# Antibody Fv substitutions against a HicB-like antitoxin domain

The binder covers a surface of the HicB-like antitoxin domain made up of one face of a helix, the edge of a neighbouring strand and the loops around them.

Target sequence: MKYTVVLEKDENGIYVATVPALPGCISEGKTIEEALINIKDAIQGYIEGLIADKEWIPKDIELIEKVEVNA

Starting Fv: VH: QVQLVQSGAEVKKPGASVKVSCKASGYTFTDYAFHWVRQAPGQGLEWMGRIDPEDGTTKYAPRLQDRVTMTRDTSTSTVYMELSSLRSEDTAVYYCASTPGPAMYWGQGTTVTVSS VL: DVVMTQSPLSLPVTLGQPASISCKSSQSLGGGRRVALINWFQQRPGQSPRRLIYQVTYRAPGVPDRFSGSGSGTDFTLKISRVEAEDVGVYYCLQYLGNFRLFGQGTRLEIK

Folding the sequences together gives this model.
């Protein structure tokens, strides 16, 4: 099972990882590699909580695209 | 139509036990977890625990772990919550809830009054 | 111990105006993991609770689109874009905390 992760560097140089399909699933790290390790753990915990209650599990988003605009 | 129907009101003395039932209909009983939640008069909601009706496994709130037992009977599509060593602060409305969809379905509530 | 703190605890609102309810987890942000799976519930006077929002942002079936959920980390918000008379009641957030569940203390919404 795979989920798309979005990474953004904050004002302190920390990478913040979020998961579009899993609202509220967030982690961070000093490097991209650390942030990815932490968000993987966070995703696992998120999904385990849903499985424990036999709840619906969101599927990942289909794709991300960049769209150029003239503004 | 999904429906959770709970047993009737109970009046108990301190130190006794109470067992509340919750009968499910309108979906496959073993496919979804059941939660028990209570609400003391004028107070908020307190999660008590949950049971997986397929295999009977449970998780309980730490505050209640020593006094609560949840069971189920698959032949009658019914879950049970038993609370022992009752105290006056256990006076509450007790709800069962299940998640056969995003709506989550709740029983009508069972009033348990603990009075000396 | 982790607690869920709702604010405000009492929310008088004029009909047709927006309302916003905050739910904050005391869960530590240290260690890099910040997972809060939030549900929102409405309890109308004399009724059983009803799930409004699941998994932070998704509206349950039959819930009007004037209700929305948002947030991440430890801070979560339920918004009502335009309060109606039927919205009177108490609102609770619920956090999944590992295998356990934890309700906020509730926010009473009233029409003033």
């Amino acid at each position: 099972m795979k989920y798309t992760v979005v990474l953004e560097k904050d004002e302190n140089g920390i990478y913040v990882a979020t998961v579009p399909a899993l609202p509220g699933c967030i982690s961070e790290g000093k490097t991209i590699e650390e942030a990815l390790i932490n968000i993987k753990d966070a995703i696992q915990g998120y999904i385990e909580g849903l499985i424990a209650d036999k709840e619906w599990i969101p599927k990942d988003i289909e794709l991300i695209e960049k769209v150029e605009v003239n503004a | 139509q999904v429906q959770l129907v709970q047993s009737g009101a109970e009046v108990k003395k301190p130190g006794a036990s109470v067992k509340v039932s919750c009968k499910a209909s309108g979906y496959t009983f073993t496919d979804y977890a059941f939660h028990w939640v209570r609400q003391a008069p004028g107070q908020g909601l307190e999660w008590m625990g949950r049971i997986d009706p397929e295999d009977g496994t449970t998780k309980y709130a730490p505050r209640l772990q020593d006094r609560v037992t949840m069971t189920r009977d698959t032949s009658t599509s019914t879950v049970y919550m038993e609370l022992s060593s009752l105290r006056s602060e256990d006076t509450a409305v007790y709800y069962c809830a299940s998640t056969p969809g995003p709506a989550m379905y709740w029983g009508q509530g069972t009033t348990v009054t603990v009075s000396s | 111990d982790v607690v869920m703190t709702q604010s405000p605890l009492s929310l008088p609102v004029t009909l047709g105006q927006p309302a916003s309810i905050s739910c904050k987890s005391s869960q530590s942000l240290g260690g890099g993991r910040r997972v809060a799976l939030i549900n929102w519930f409405q309890q109308r006077p004399g009724q059983s609770p009803r799930r409004l929002i699941y998994q932070v942002t998704y509206r349950a079936p039959g819930v009007p689109d004037r209700f929305s959920g948002s947030g991440s980390g430890t801070d979560f918000t339920l918004k009502i874009s335009r309060v109606e008379a039927e919205d009177v009641g108490v609102y609770y957030c619920l956090q999944y905390l590992g295998n356990f569940r934890l309700f906020g203390q509730g926010t009473r919404l009233e029409i003033k």

H: and L: mark the binder's heavy and light chains, numbered sequentially rather than by an antibody scheme, and unprefixed residues are the target's. Every structure and outcome here is computed, not measured in the lab. Each design is built on and compared with the working design, which changes only when predicted binding improves.

## Design 1: L:V56A + L:G98V

L:Val56 rests against Pro23, and L:Gly98 grazes Gly49. The design is predicted to bind more weakly and yields no reliable pose. Alanine may give up a useful nonpolar contact, or valine may crowd the helix.

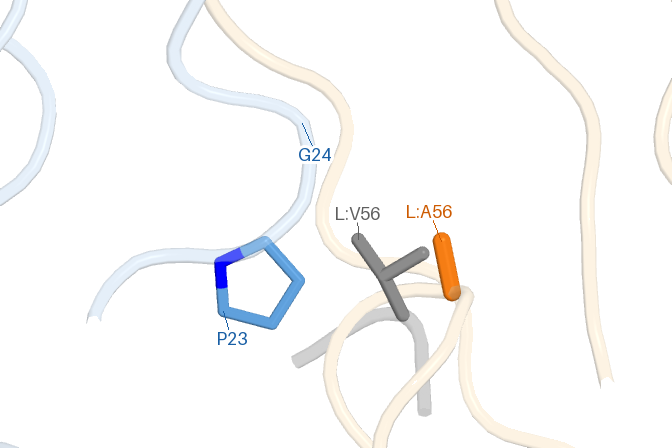
L:V56A near Pro23 and Gly24, with the old side chain gray, the new one orange and target residues blue. Each close-up shows one of several predicted models, with close polar atoms joined by dashes; only those that persist from model to model count as bonds in the text.

## Design 2: H:A33V + L:R33Y

H:Ala33 packs against Asp53, while L:Arg33 lies on Asp41 and Ala42 and forms a salt bridge with the former. Predicted binding is much tighter, and this becomes the working design.

H:Val33 reaches Lys54 as well as Asp53, plausibly filling spare room. L:Tyr33 only brushes Asp41 and Ala42, so the salt bridge seems dispensable. Neither substitution can be credited alone.

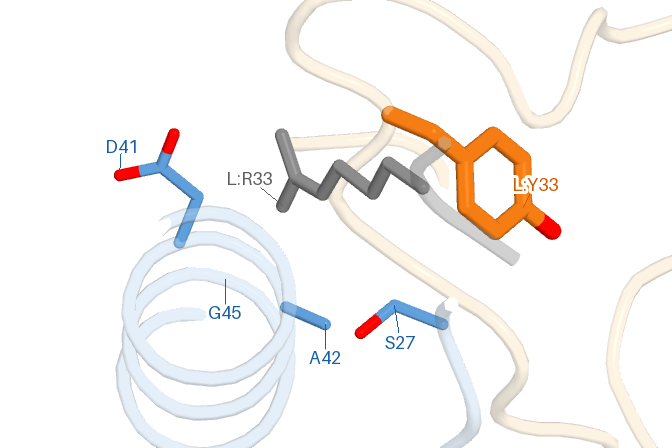
L:R33Y beside Ser27, Asp41, Ala42 and Gly45.

## Design 3: H:T99H + L:T57F

H:Thr99 lightly touches Asp53 and Glu55, as L:Thr57 does Pro23. The pair is predicted to bind much more weakly, and no dependable pose emerges. Either ring may be too large for the space a threonine leaves.

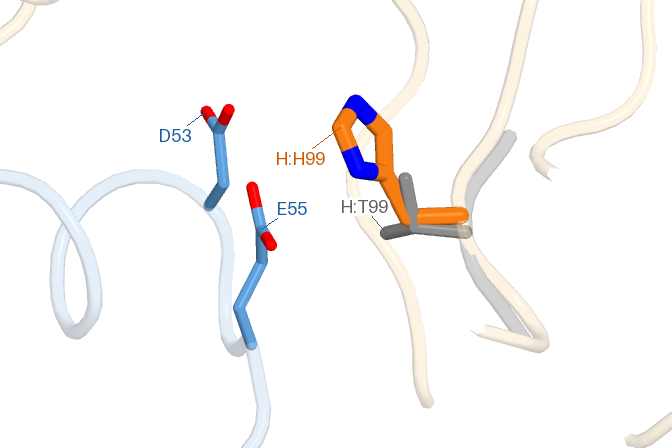
H:T99H beside Asp53 and Glu55.

## Design 4: L:L37F + L:T57V

L:Leu37 sits on Tyr46 and Leu50, and L:Thr57 skims Pro23. Predicted binding is essentially unchanged, so the working design stays. L:Phe37 keeps both partners and L:Val57 settles against Pro23, suggesting that these nonpolar spots tolerate some variety.

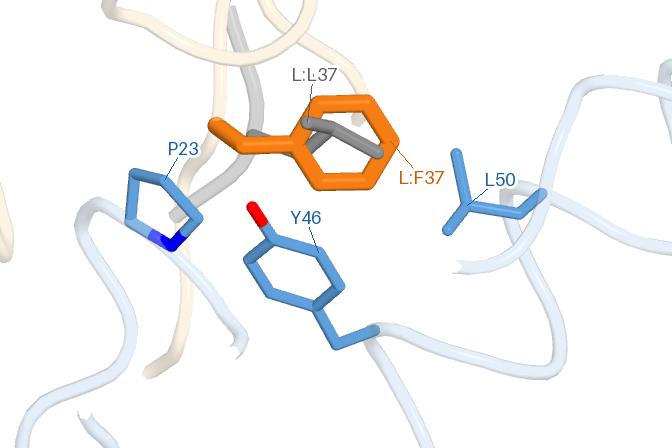
L:L37F with Pro23, Tyr46 and Leu50.

## Design 5: H:D52W + H:E54W

H:Asp52 and H:Glu54 each form a salt bridge with Lys54, and the aspartate also packs against it. With two tryptophans, the Fv is predicted to bind far more weakly and cannot be placed reliably. Replacing the lysine's acidic partners with bulky rings is the likely cause.

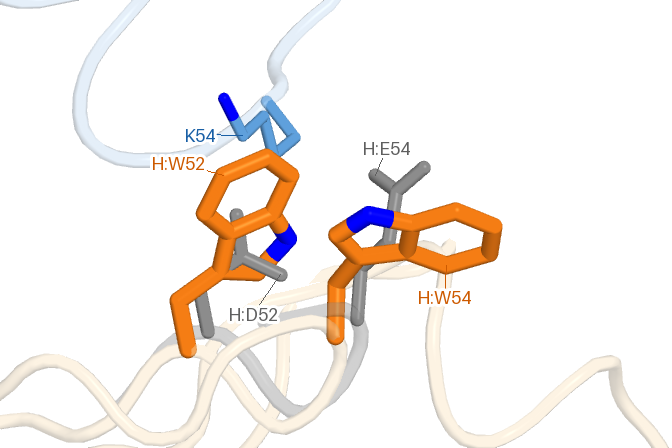
H:D52W + H:E54W around Lys54.

## Design 6: H:V33Y + L:L37I + L:Y96K + L:R101K

H:Val33 contacts Asp53 and Lys54, and L:Leu37 contacts Tyr46 and Leu50. L:Tyr96 lies over Gly49 and hydrogen-bonds to Glu55, while L:Arg101 binds the Gly49 backbone and pairs with Asp53. The prediction is for much weaker binding.

Both lysines form salt bridges with Asp53, and L:Ile37 keeps leucine's partners. H:Tyr33 extends to Ala52, but H:Arg50 loses that residue and H:Thr30 loses its hydrogen bond to Lys54. The ring may be displacing its neighbours.

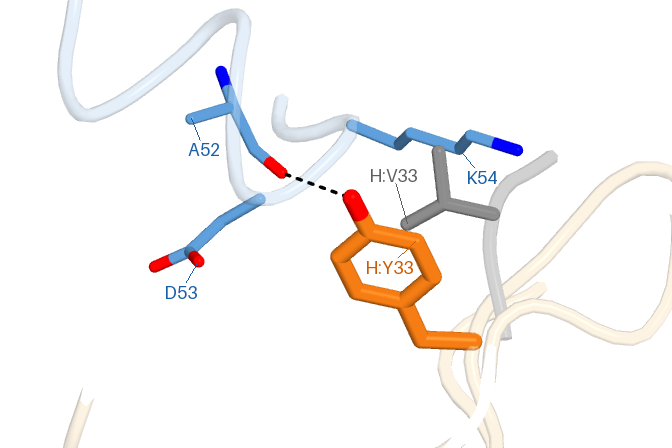
H:V33Y against Ala52, Asp53 and Lys54.

## Design 7: H:V33Y + H:P100I + L:Y96K + L:G98P

H:Val33 packs on Asp53 and Lys54, and L:Tyr96 meets Gly49 and Glu55. L:Gly98 grazes Gly49, and H:Pro100 has no consistent contact. This set is predicted to bind far more weakly, with no trustworthy pose. Tyrosine may again crowd H:33, though removing or adding proline could also reshape either CDR3.

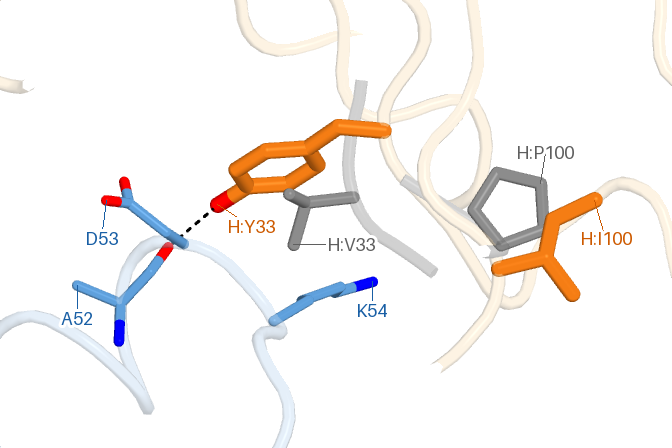
H:V33Y + H:P100I near Ala52, Asp53 and Lys54.

## Design 8: H:R50Y + L:Y33H + L:R34Y + L:R101L

H:Arg50 and L:Arg101 both pair with Asp53 and hydrogen-bond to the backbone, at Ala52 and Gly49 respectively. L:Tyr33 brushes Asp41 and Ala42, and L:Arg34 brushes Ala42. Much weaker binding is predicted, and the pose is uncertain. Stripping two positive partners from Asp53 is a plausible reason.

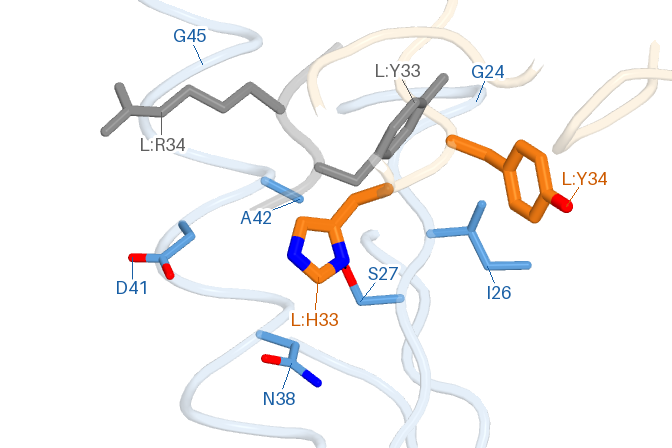
L:Y33H + L:R34Y near Ile26, Ser27, Asp41 and Ala42.

## Design 9: H:V33L + L:Y96R

H:Val33 lies against Asp53 and Lys54, and L:Tyr96 touches Gly49 and Glu55. The Fv is predicted to bind much more weakly.

H:Leu33 keeps valine's partners and L:Arg96 gains a salt bridge to Asp53, but H:Arg50 loses its hold on Ala52 and Asp53. Either longer side chain could be pushing it aside.

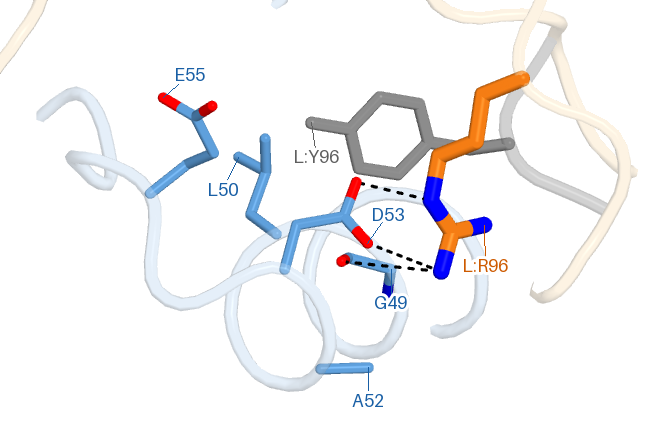
L:Y96R among Gly49, Leu50, Ala52, Asp53 and Glu55.

## Design 10: H:P102R + L:G30V + L:R34Y + L:R101K

Neither H:Pro102 nor L:Gly30 contacts the target consistently. L:Arg34 skims Ala42, and L:Arg101 engages Gly49 and Asp53. The result is predicted to bind more tightly and takes over as the working design.

H:Arg102 packs against Trp56, L:Lys101 keeps the Asp53 salt bridge, and L:Val30 stays clear. L:Tyr34 lies on Ile26 and pairs with its backbone, L:Gly32 pairs with the Glu28 backbone, and L:Tyr33 settles onto Ser27 and Asp41. Closer pairing of CDR-L1 with the strand edge may explain the gain, though no substitution is isolated.

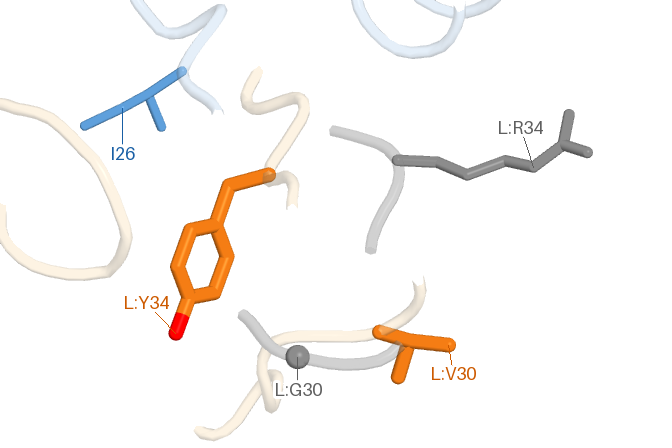
L:R34Y + L:G30V near Ile26, with the old binder overlaid on the new pose.

## Design 11: H:T99Y + L:Y33M

H:Thr99 rests on Glu55, and L:Tyr33 covers Ser27, Asp41 and Ala42. Predicted binding becomes much weaker.

H:Tyr99 still touches Glu55, but L:Met33 misses Ser27, and the backbone hydrogen bond from L:Ala36 to Gly24 disappears. CDR-L1 may sit less well without its ring, or H:99 may again be overfilled.

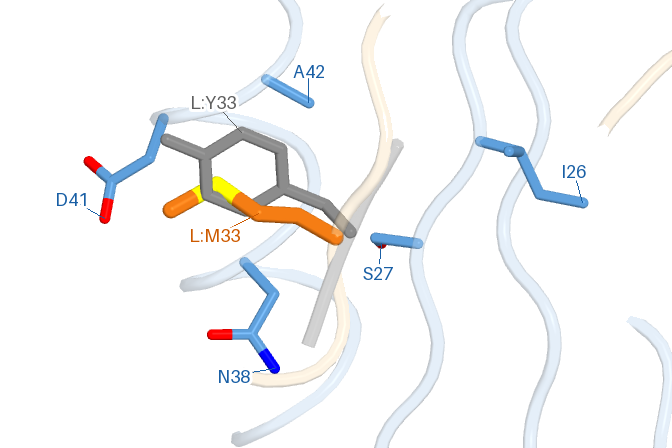
L:Y33M among Ile26, Ser27, Asn38, Asp41 and Ala42.

## Design 12: H:H35L + L:G31S + L:G32I + L:Y33L

H:His35 grazes Asp53, and L:Gly31 grazes Asn38. L:Gly32 pairs with the Glu28 backbone, and L:Tyr33 spans Ser27, Asp41 and Ala42. This design is predicted to bind more weakly.

H:Leu35 and L:Ser31 make no lasting contact, and L:Ile32 and L:Leu33 touch only lightly. Backbone bonds to Gly24, Ile26 and Glu28 all vanish, suggesting that the loop peels off the strand.

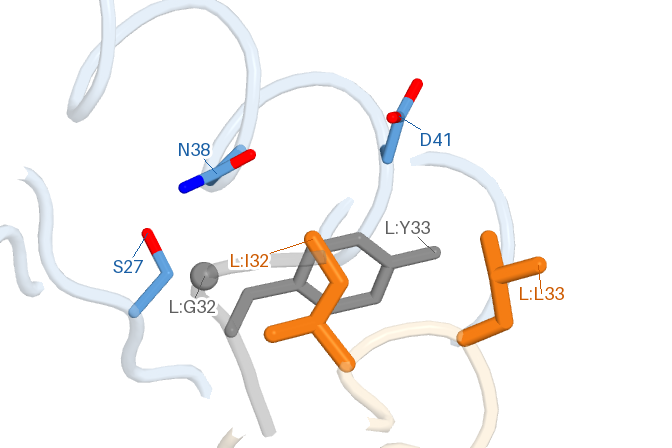
L:Y33L + L:G32I near Ser27, Asn38 and Asp41, with the old binder overlaid on the new pose.

## Design 13: H:V33S + H:R102P + L:Y33R + L:Y96R

H:Val33 packs against Asp53 and Lys54, H:Arg102 against Trp56, and L:Tyr33 against Ser27, Asp41 and Ala42. L:Tyr96 now only skims Asp53. Binding is predicted to be far weaker.

L:Arg96 forms a salt bridge with Asp53, but H:Ser33 and L:Arg33 make only glancing contacts and H:Pro102 leaves Trp56. One new charge pair apparently cannot offset the lost packing.

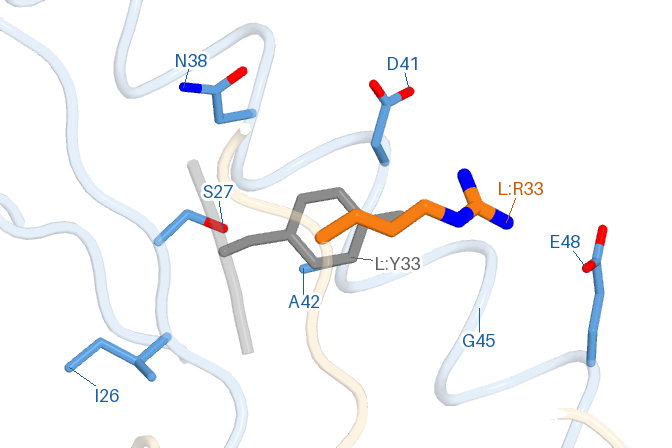
L:Y33R near Ser27, Asp41, Ala42, Gly45 and Glu48.

## Design 14: L:L37I + L:Y96K

L:Leu37 lies on Tyr46, Gly49 and Leu50, and L:Tyr96 skims Asp53. The pair is predicted to bind more tightly and joins the working design.

L:Ile37 keeps the same partners, while L:Lys96 packs on Gly49 and Asp53 and adds a salt bridge to the latter, the likelier source of the gain. Both substitutions appeared in design 6, which strengthens the suspicion against H:V33Y there.

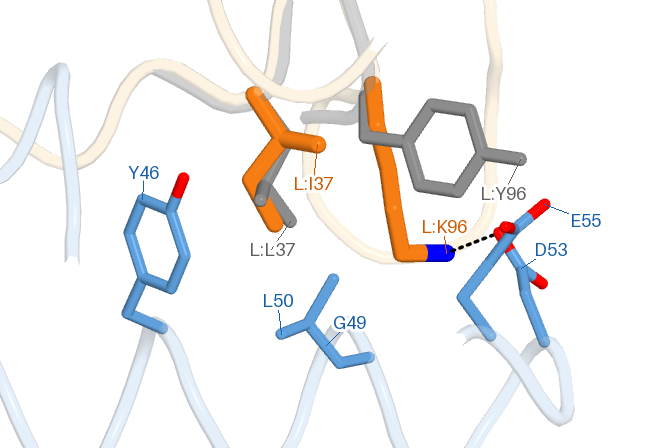
L:L37I + L:Y96K with Tyr46, Gly49, Leu50, Asp53 and Glu55.

## Design 15: H:Y32N + H:R50H + H:T99E + L:G32Y

H:Tyr32 brushes Lys54, H:Arg50 holds the Ala52 backbone and Asp53, H:Thr99 rests on Glu55, and L:Gly32 pairs with the Glu28 backbone. The combination is predicted to bind much more weakly.

H:Asn32 and L:Tyr32 preserve the old contacts, but H:His50 offers only a hydrogen bond to Asp53. H:Glu99 puts negative charge beside Glu55, which trades its salt bridge with L:Arg51 for one with L:Lys96. Poorer charge matching probably explains the loss.

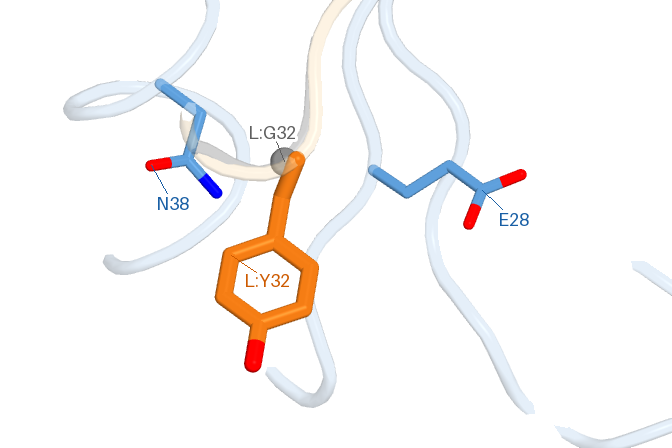
L:G32Y beside Glu28 and Asn38.

## The resulting Fv

Design 14 is the best overall. It carries H:A33V + H:P102R + L:G30V + L:R33Y + L:R34Y + L:L37I + L:Y96K + L:R101K and is predicted to bind much more tightly than the starting Fv, with a confidently modelled interface.

Final sequence: VH: QVQLVQSGAEVKKPGASVKVSCKASGYTFTDYVFHWVRQAPGQGLEWMGRIDPEDGTTKYAPRLQDRVTMTRDTSTSTVYMELSSLRSEDTAVYYCASTPGRAMYWGQGTTVTVSS VL: DVVMTQSPLSLPVTLGQPASISCKSSQSLVGGYYVAIINWFQQRPGQSPRRLIYQVTYRAPGVPDRFSGSGSGTDFTLKISRVEAEDVGVYYCLQKLGNFKLFGQGTRLEIK

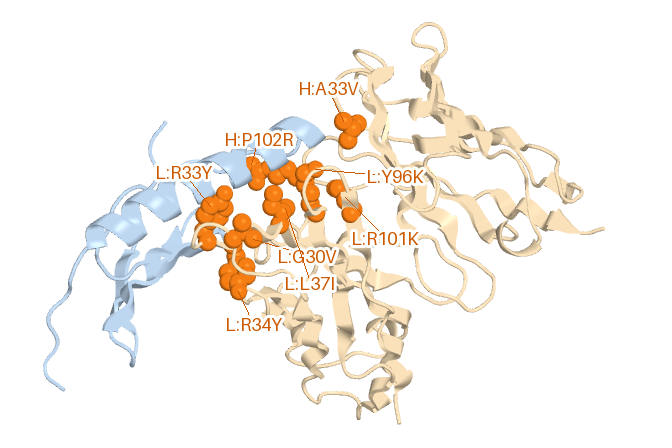
The final complex, with the target pale blue, the binder pale orange and side chains that differ from the start as orange spheres.

## What this target wants

The predictions favor matched charges at the end of the helix. H:Arg50, L:Lys96 and L:Lys101 surround Asp53, H:Asp52 and H:Glu54 flank Lys54, and L:Arg51 meets Glu55. Compact side chains suit this region, with valine at H:33 and threonine at H:99.

They also favor a CDR-L1 that pairs with the backbone of Gly24, Ile26 and Glu28 and carries tyrosines at L:33 and L:34. Nonpolar residues suit L:37, over Tyr46 and Leu50, and L:56, over Pro23, while H:Arg102 and L:Tyr58 cover Trp56.

The predictions argue against removing the charged partners of Asp53 or Lys54, enlarging H:33 or H:99, placing an acid beside Glu55, or loosening CDR-L1 from the strand. Because every substitution was tested alongside others, these single-position preferences remain inferences.